The target is a DUF2794 domain-containing protein.

Target sequence: MNKVLRLVDFRRSAQVVHFSRTEINQLLSLYSRQVTKGLWRDYAIDHDDTVARFHVFRHAGEKPLFTVVKRRDAGASAAAQTFSLYAGTHRMRQGEGLLDLIEALEHRMKLVRG

Starting minibinder sequence: SEEEEDLEYIELIRELNREQVLALMAVYEVLEASSSVSEEEKEAAAAEFYRQFPGSPERYIELFKFQLGVQ

A model of the two together, with the target as the first chain:
């Protein structure tokens, strides 16, 4: 029984998808700009074997306003990573570059504030 | 390893409250903006950072300088 637990722990550790420190800083920088403007109130980070998620909230309510998802791409072109931007269940944008998604979201937020 | 440092950073971030995250990101933005940020803005970001991280400020500065690209 104990040896089986060690094998599961080893494999689980090797398969975690997570944001890099650079990606975390980029996401938190976006968050802080929107919080300062009074548009967003909170955030949350989670990750598992398949995806990493960054959620932002307008209120202490239960539904995220936006979610950025990082997925490890199993494509033949290498260990490329895919980022998706969701509003609720709707996927608004997808791409390989996180900064491109951030810029697009920030641009959209300016138009809404208009 | 780099992956272990990334996960450690995420756990550190999770322990921070909102004001600490804002203070950290204010320093990060000063470093990213370089010459477009006034000396007053740099001093304000540093002062808020020290206020929010009073324990071992040199230790936190070293950790975040490396990750944020500060000299």
């Amino acid at each position: 029984m104990n040896k089986v637990l060690r094998l599961v722990d080893f494999r689980r550790s090797a398969q975690v998808v997570h944001f890099s420190r650079t990606e975390i800083n980029q996401l938190l920088s976006l968050y802080s700009r929107q919080v300062t403007k009074g548009l967003w109130r909170d955030y949350a980070i989670d990750h598992d074997d398949t995806v990493a998620r960054f959620h932002v909230f307008r209120h202490a309510g239960e539904k995220p306003l936006f979610t950025v998802v990082k997925r490890r791409d199993a494509g033949a072109s290498a260990a490329a990573q895919t980022f998706s931007l969701y509003a609720g269940t709707h996927r608004m944008r997808q791409g390989e570059g996180l900064l491109d998604l951030i810029e697009a979201l920030e641009h959209r937020m300016k138009l809404v504030r208009g | 390893s780099e992956e272990e440092e990334d996960l450690e950073y995420i756990e550190l971030i999770r322990e921070l409250n909102r004001e600490q995250v804002l203070a950290l990101m204010a320093v990060y933005e000063v470093l990213e903006a370089s010459s477009s940020v006034s000396e007053e803005e740099k001093e304000a970001a540093a002062a808020e950072f020290y206020r929010q991280f009073p324990g071992s400020p040199e230790r936190y500065i070293e950790l975040f300088k490396f990750q944020l690209g500060v000299q």

All structures and binding outcomes here are predictions from computer-modelled interfaces, not measurements.

## Design 1: Glu3→Ile and Val21→Lys

Binder Glu3, in helix 1, rests against target His18, while binder Val21, in helix 2, sits among target Leu28, Tyr31 and Tyr43. The binder with Glu3→Ile and Val21→Lys is predicted to fall far short of the starting design, which remains the current lead. It cannot be placed reliably on the target. Burying a lysine charge in a hydrophobic patch is the likelier cause, although the two substitutions are not tested separately.

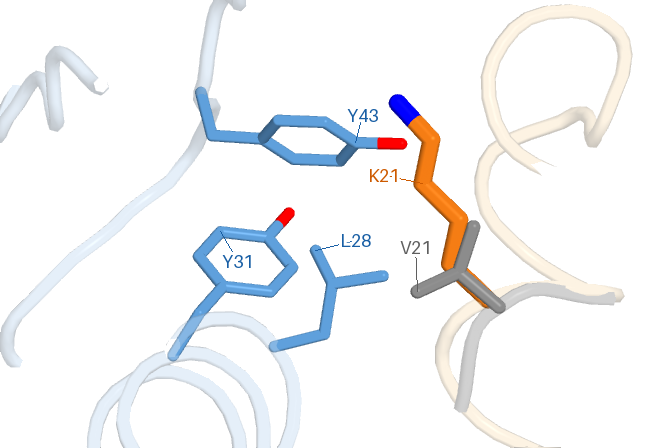
Val21→Lys overlaid on the earlier pose, with the old side chain in gray, the new one in orange and target Leu28, Tyr31 and Tyr43 in blue. These views use one predicted model apiece and draw its polar contacts as dashes; only those that persist from model to model count as bonds in the text.

## Design 2: Arg18→Lys

Binder Arg18, in helix 2, lies against target Arg41 and hydrogen-bonds to its backbone. With Arg18→Lys, the modelled complex seems more loosely bound than the current lead. Lysine forms a salt bridge with target Asp42 but gives up both Arg41 interactions, and binder Asp6 loses its hydrogen bond to target His18. Positive charge alone appears insufficient here, perhaps because lysine lacks arginine's broad, hydrogen-bonding guanidinium group.

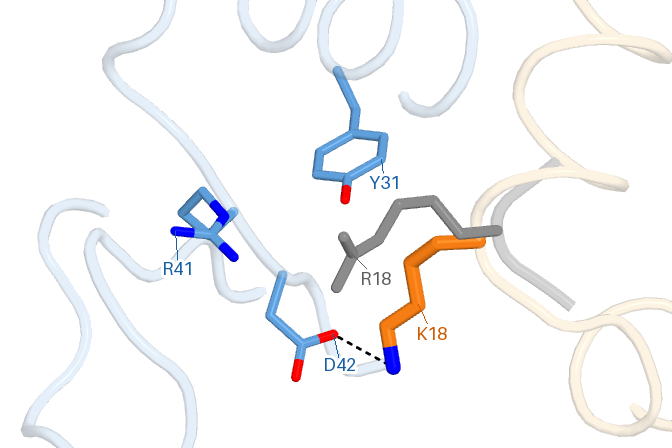
Arg18→Lys with target Tyr31, Arg41 and Asp42.

## Design 3: Ile13→Thr

Binder Ile13, in helix 1, makes a hydrophobic contact with target Leu28. Ile13→Thr is flagged by the prediction as probably much looser than the current lead, and no dependable bound arrangement emerges. Threonine keeps the branched shape but is shorter and carries a hydroxyl, which likely makes it a poor partner for leucine.

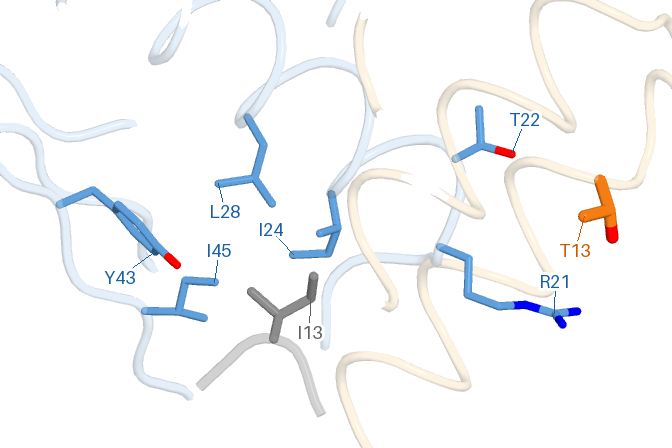
Ile13→Thr overlaid on the earlier pose, with target residues including Ile24, Leu28, Tyr43 and Ile45.

## Design 4: Gln67→Gly

Binder Gln67, in helix 4, only grazes target Arg21 and Asn25. Gln67→Gly is expected to strengthen the complex with the target, and this design becomes the current lead. The glycine backbone hydrogen-bonds to target Asn25, suggesting that removing the side chain lets the main chain approach more closely. The gain comes even though binder Arg18 now sits near the like charge of target Arg41.

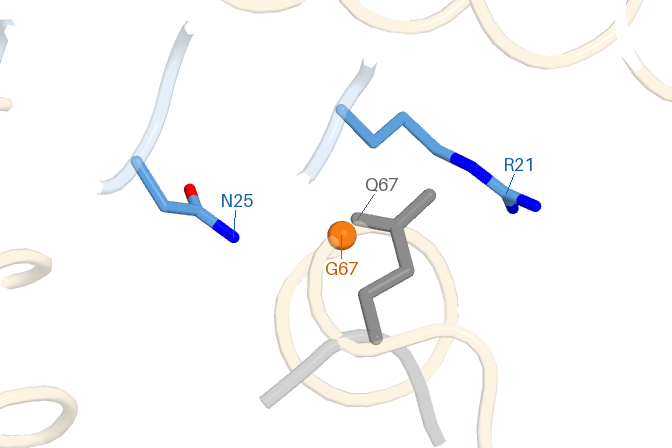
Gln67→Gly with target Arg21 and Asn25.

## Design 5: Ile13→Ser

In the current lead, Ile13 of binder helix 1 touches both target Leu28 and Tyr43. Against that lead, Ile13→Ser is computed to be much weaker. The model finds no trustworthy placement for the binder. As with threonine, a small polar side chain probably cannot cover the hydrophobic surface that isoleucine buries.

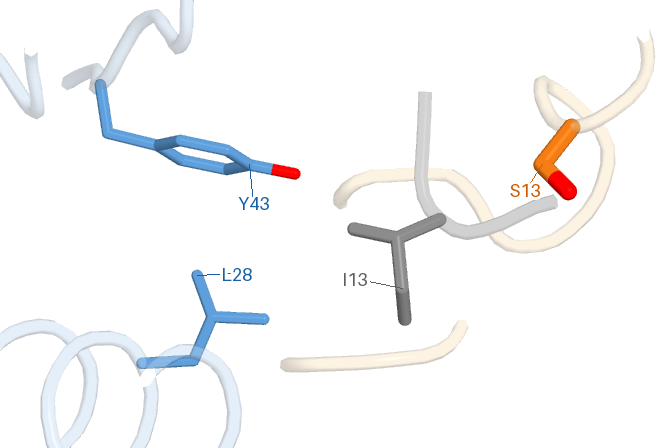
Ile13→Ser overlaid on the earlier pose, with target Leu28 and Tyr43.

## Design 6: Glu43→Arg and Phe66→Leu

Binder Glu43, in helix 3, has no persistent target contact, and binder Phe66, in helix 4, hydrogen-bonds through its backbone to target Arg21. The binder with Glu43→Arg and Phe66→Leu is predicted to outbind the current lead by a wide margin, so both are carried forward alongside Gly67.

Binder Arg43 still has no regular partner, and Leu66 keeps the backbone bond. The gains lie elsewhere: the backbone of binder Ile13 bonds to target Tyr43, and binder Arg18 meets target Val35. The helices may seat better overall, but neither substitution can be credited alone.

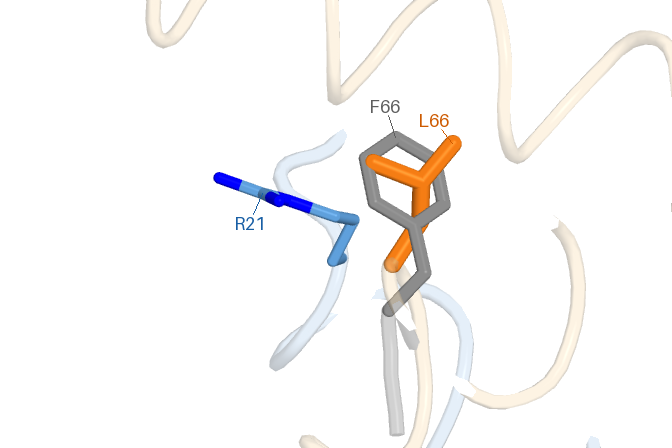
Phe66→Leu with target Arg21.

## Design 7: Glu3→Leu and Tyr28→Glu

Binder Glu3, in helix 1, touches target His18, and binder Tyr28, in helix 2, lies across target Asn25 and Ser29. With Glu3→Leu and Tyr28→Glu, the modelled complex seems far more loosely bound than the current lead.

The leucine only brushes target His18, and the new glutamate hardly reaches target Asn25. Binder Glu5 and Asp6 lose their salt bridges to target Arg21, although binder Ile10 and Arg14 gain contacts with target His18 and His47, respectively. Lost aromatic packing and lost charge pairing may both contribute, and each substitution's share is unresolved.

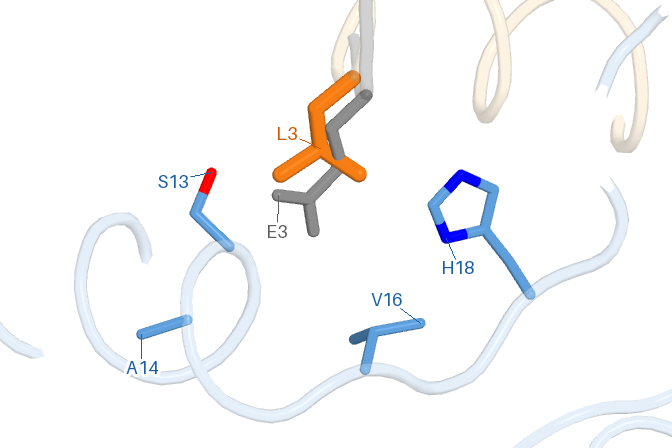
Glu3→Leu with target Ser13, Ala14, Val16 and His18.

## Design 8: Met25→Ile

Binder Met25, in helix 2, stretches along a target helix, touching its Asn25, Leu28, Ser29 and Ser32. The prediction marks Met25→Ile as probably much looser than the current lead. Isoleucine keeps all these partners except Asn25. Binder Tyr28 also leaves target Ser29, binder Ile10 leaves target His47, and binder Arg18 loses a salt bridge to target Asp42. Flexible methionine likely follows this surface better than a shorter, branched side chain can.

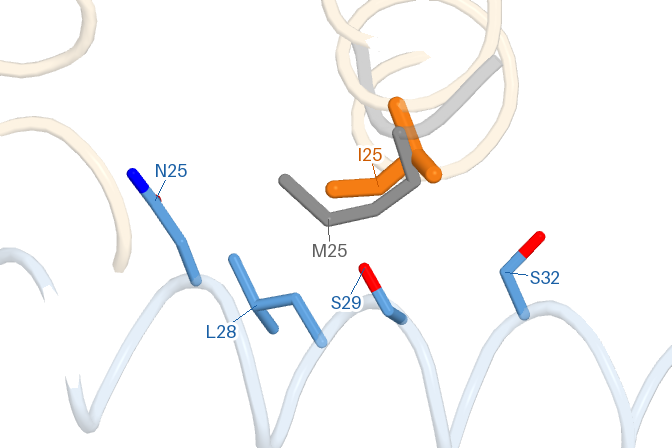
Met25→Ile with target Asn25, Leu28, Ser29 and Ser32.

## Design 9: Tyr9→Lys

Binder Tyr9, in helix 1, nestles against target Arg21, Ile24 and Asn25 and hydrogen-bonds to the last. Tyr9→Lys is expected to weaken the complex greatly relative to the current lead, and the binding mode becomes uncertain. Lysine removes the aromatic ring and would put a positive charge beside target Arg21, either of which could be costly.

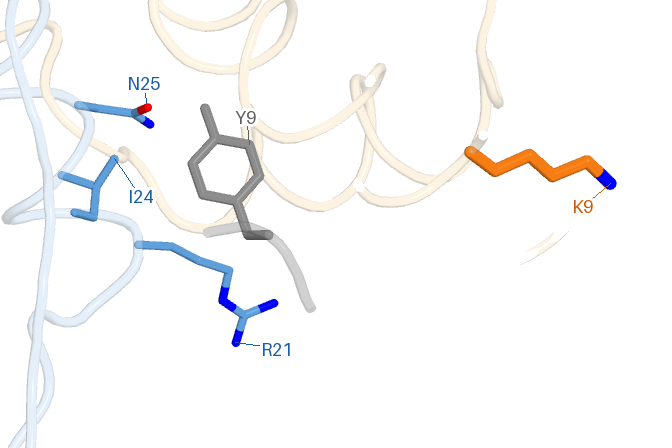
Tyr9→Lys overlaid on the earlier pose, with target Arg21, Ile24 and Asn25.

## Design 10: Glu3→Asn

Binder Glu3, near the start of helix 1, leans on His18 in a target loop. Compared with the current lead, Glu3→Asn is predicted to be weaker. Asparagine hydrogen-bonds to that histidine, while binder Asp6 loses its own bond to it. One bond replaces another, so the contacts do not clearly explain the decline.

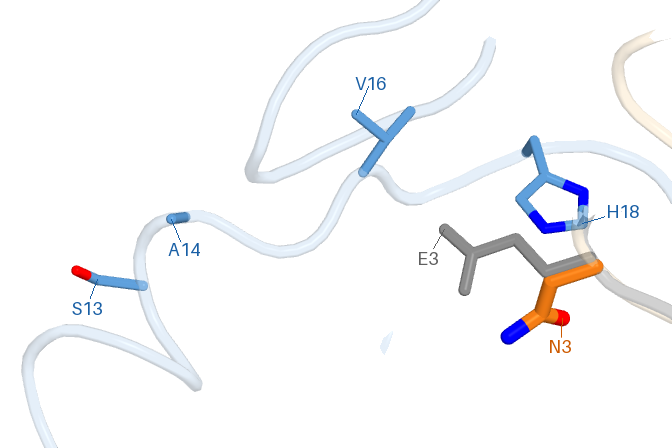
Glu3→Asn with target Ser13, Ala14, Val16 and His18.

## Design 11: Arg14→Leu and Arg18→Ile

Binder Arg14, in helix 1, hydrogen-bonds to the backbone of target Ile45. Binder Arg18, in helix 2, touches target Val35 and Arg41, bonds to the latter's backbone and pairs with target Asp42. The binder with Arg14→Leu and Arg18→Ile is predicted to underperform the current lead severely.

The binder shifts position. Its Leu14 contacts target Arg6 and Ile45, with a backbone hydrogen bond to the former, and its Ile18 meets target Tyr31 and Asp42. Binder Ile13 separates from target Tyr43, and binder Met25 from target Asn25. The arginines probably help hold the binder against the target strand through polar bonds that aliphatic side chains cannot make, though their effects are not separated here.

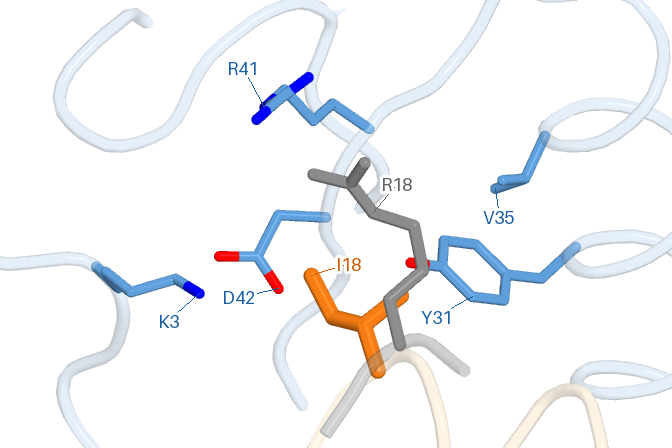
Arg18→Ile with target Lys3, Tyr31, Val35, Arg41 and Asp42.

## Design 12: Leu66→Tyr

Binder Leu66, in helix 4, engages target Arg21 through a backbone hydrogen bond. With Leu66→Tyr, the computed complex seems much more loosely bound than the current lead. The bond survives, while binder Ile10 loses contact with target His47. These changes hardly explain so large a drop, but a bulky ring may fit poorly within the binder.

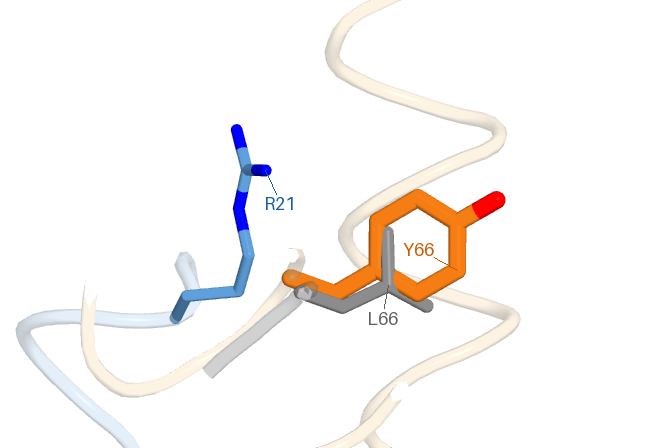
Leu66→Tyr with target Arg21.

## Design 13: Ser34→Ala and Gly55→Asp

Binder Ser34 and Gly55 sit in loops and make no consistent contact with the target. Ser34→Ala with Gly55→Asp is flagged in the model as probably looser than the current lead. Neither new residue engages the target, yet the backbone bond from binder Leu66 to target Arg21 disappears. An indirect effect of either substitution on loop geometry is plausible.

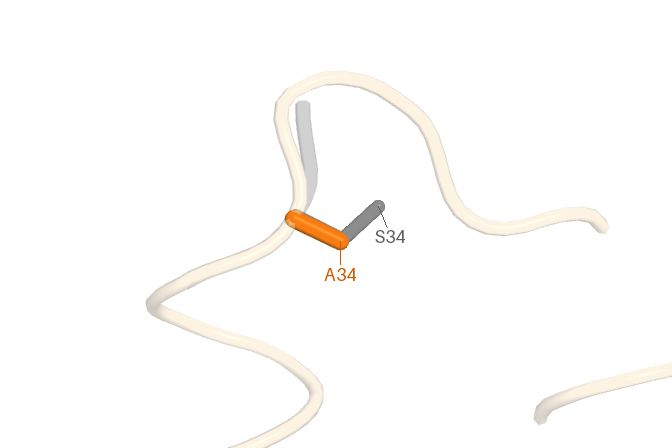
Ser34→Ala, with no target residue near enough to be drawn.

## Design 14: Asp6→Arg and Ile10→Phe

In helix 1, binder Asp6 touches target His18 and Ser20, hydrogen-bonds to His18 and the Arg21 backbone, and forms a salt bridge with that arginine. Binder Ile10 fits against target Ile24, Ile45 and His47. Together, Asp6→Arg and Ile10→Phe are expected to weaken the complex sharply relative to the current lead. No reliable docking results. The reversed charge could repel target Arg21, and phenylalanine could overfill the space that isoleucine occupies; either or both may be responsible.

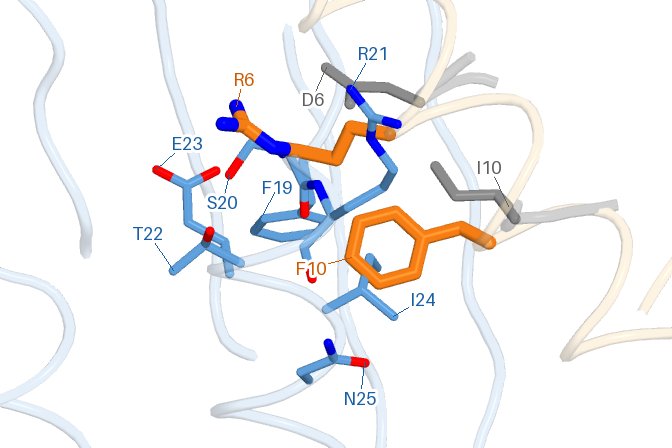
Asp6→Arg and Ile10→Phe overlaid on the earlier pose, with target residues Phe19 through Asn25.

## Design 15: Leu66→Ser

Leu66, in binder helix 4, bonds to target Arg21 through its main chain alone. Set against the current lead, Leu66→Ser is modelled as far weaker. Serine also hydrogen-bonds to that arginine, and binder Leu63 gains contact with it, but the salt bridge between binder Arg18 and target Asp42 is lost. Since tyrosine also fares poorly, leucine's moderate size and hydrophobicity may support the binder's own packing.

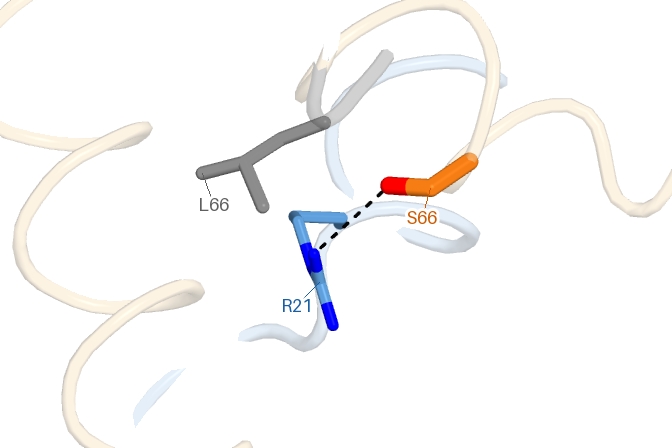
Leu66→Ser with target Arg21, the earlier binder overlaid on the new pose.

## Design 16: Tyr9→Asp

Tyr9, in binder helix 1, covers target Arg21, Ile24 and Asn25, with a hydrogen bond to the asparagine. The binder with Tyr9→Asp is predicted to underperform the current lead by a large margin, and its position on the target is unresolved. Aspartate could in principle pair with target Arg21, yet it fares poorly, as lysine does. Loss of the tyrosine's packing and hydrogen bond is therefore a likelier explanation than the sign of the charge.

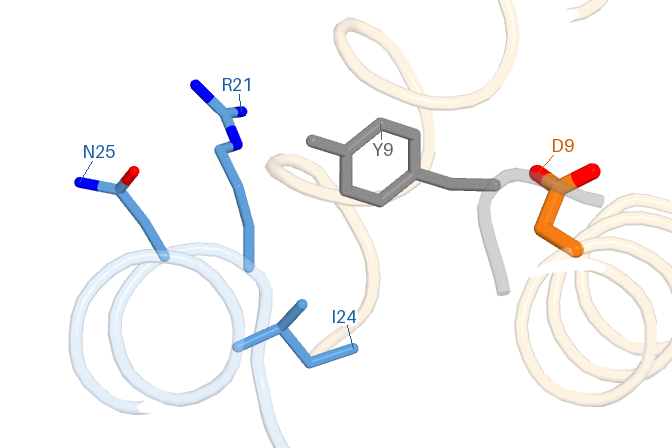
Tyr9→Asp with target Arg21, Ile24 and Asn25.

## Design 17: Arg18→Lys and Leu31→Phe

In binder helix 2, Arg18 engages target Val35, Arg41 and Asp42, whereas Leu31 has no lasting target contact. With Arg18→Lys and Leu31→Phe, the predicted complex seems far more loosely bound than the current lead. Lysine only skims target Tyr31, Val35 and Arg41, phenylalanine finds no stable partner, and binder Leu66 loses its bond to target Arg21. The result agrees with the earlier preference for arginine, although Leu31→Phe may add to the loss.

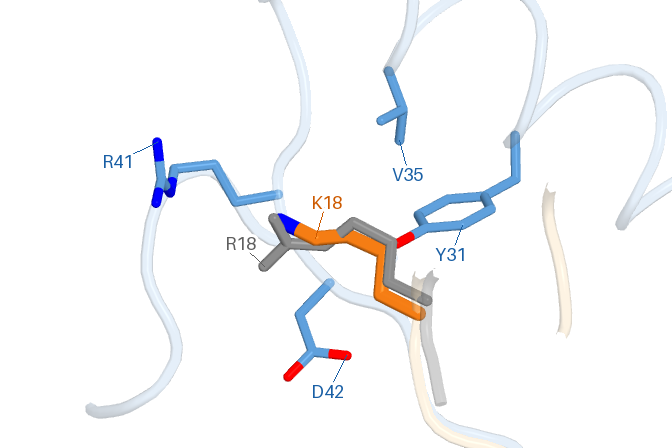
Arg18→Lys with target Tyr31, Val35, Arg41 and Asp42.

## Design 18: Gly67→Ile

Binder Gly67, in helix 4, hydrogen-bonds through its backbone to target Asn25. The model flags Gly67→Ile as probably much looser than the current lead. The bond is lost, isoleucine makes only glancing contact with target Arg21 and Asn25, and binder Glu5 no longer rests against that arginine. Isoleucine thus resembles the original glutamine, suggesting that a sizeable side chain holds the backbone away from the target.

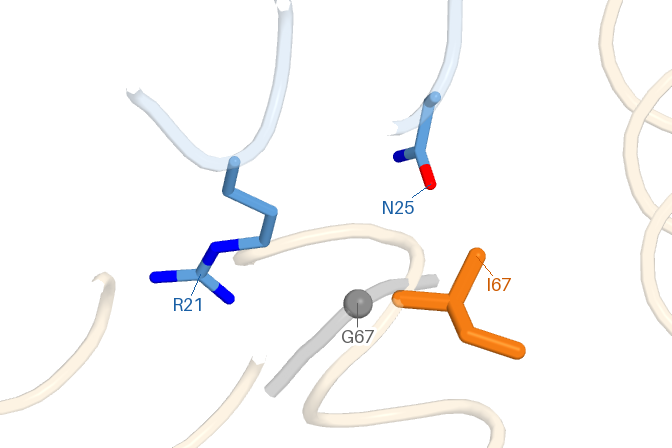
Gly67→Ile with target Arg21 and Asn25.

## Design 19: Glu3→Ser

Glu3, in binder helix 1, lies against target His18. Glu3→Ser is expected to leave the strength of the complex about unchanged, and the current lead is retained. Serine hydrogen-bonds to the histidine, binder Asp6 loses its bond there, and binder Ile10 parts from target His47. Glutamate thus appears dispensable, but the contacts do not show why serine is tolerated better than asparagine.

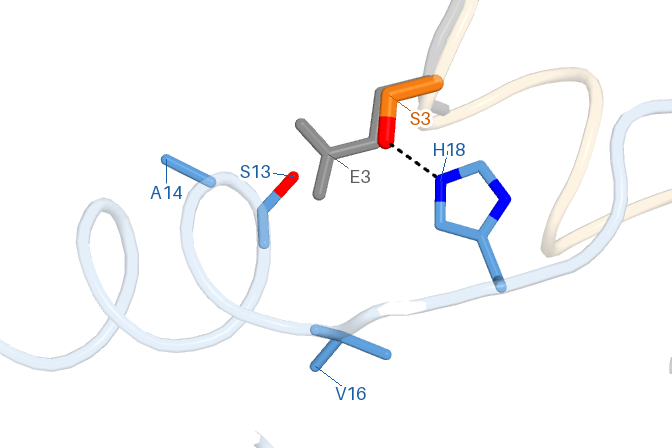
Glu3→Ser with target Ser13, Ala14, Val16 and His18.

## Final design

Design 6 is the best overall, carrying Glu43→Arg, Phe66→Leu and Gln67→Gly. It is predicted to bind far better than the starting design, and its interface is modelled with confidence.

Final sequence: SEEEEDLEYIELIRELNREQVLALMAVYEVLEASSSVSEEEKRAAAAEFYRQFPGSPERYIELFKLGLGVQ

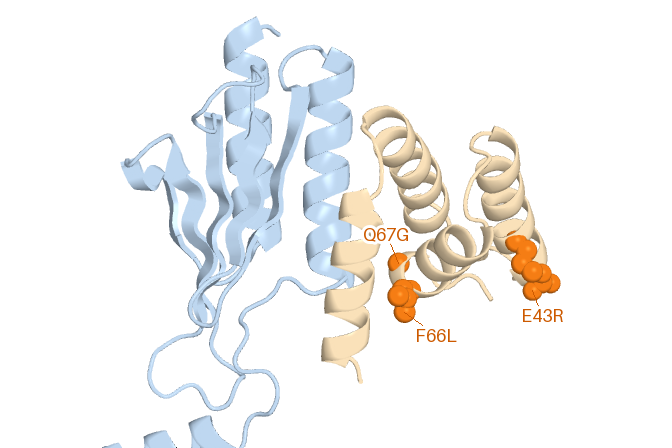
The whole final complex, with the target in pale blue, the binder in pale orange and the side chains that differ from the start as orange spheres.

## What the target wants from a binder

The predictions favor a hydrophobic center, with binder Tyr9, Ile10, Ile13, Val21 and Met25 covering target Ile24, Leu28, Tyr31 and Tyr43. Single substitutions support tyrosine over charged residues at binder position 9, isoleucine over small polar residues at 13, and methionine over isoleucine at 25. Support for binder Ile10, Val21 and nearby Tyr28 comes only from paired substitutions.

Around this center, the predictions favor arginine over lysine at binder position 18, facing target Arg41 and Asp42. With less certainty, they favor binder Arg14 at the backbone of target Ile45, and acidic binder residues such as Asp6 around target Arg21. Binder position 3 accepts glutamate or serine.

In binder helix 4, the preferred residues are leucine at 66 and glycine at 67, whose backbones bond to target Arg21 and Asn25. The predictions argue against tyrosine or serine at 66, bulk at 67, charged or small polar residues in the hydrophobic center, and trading both strand-facing arginines for aliphatic side chains.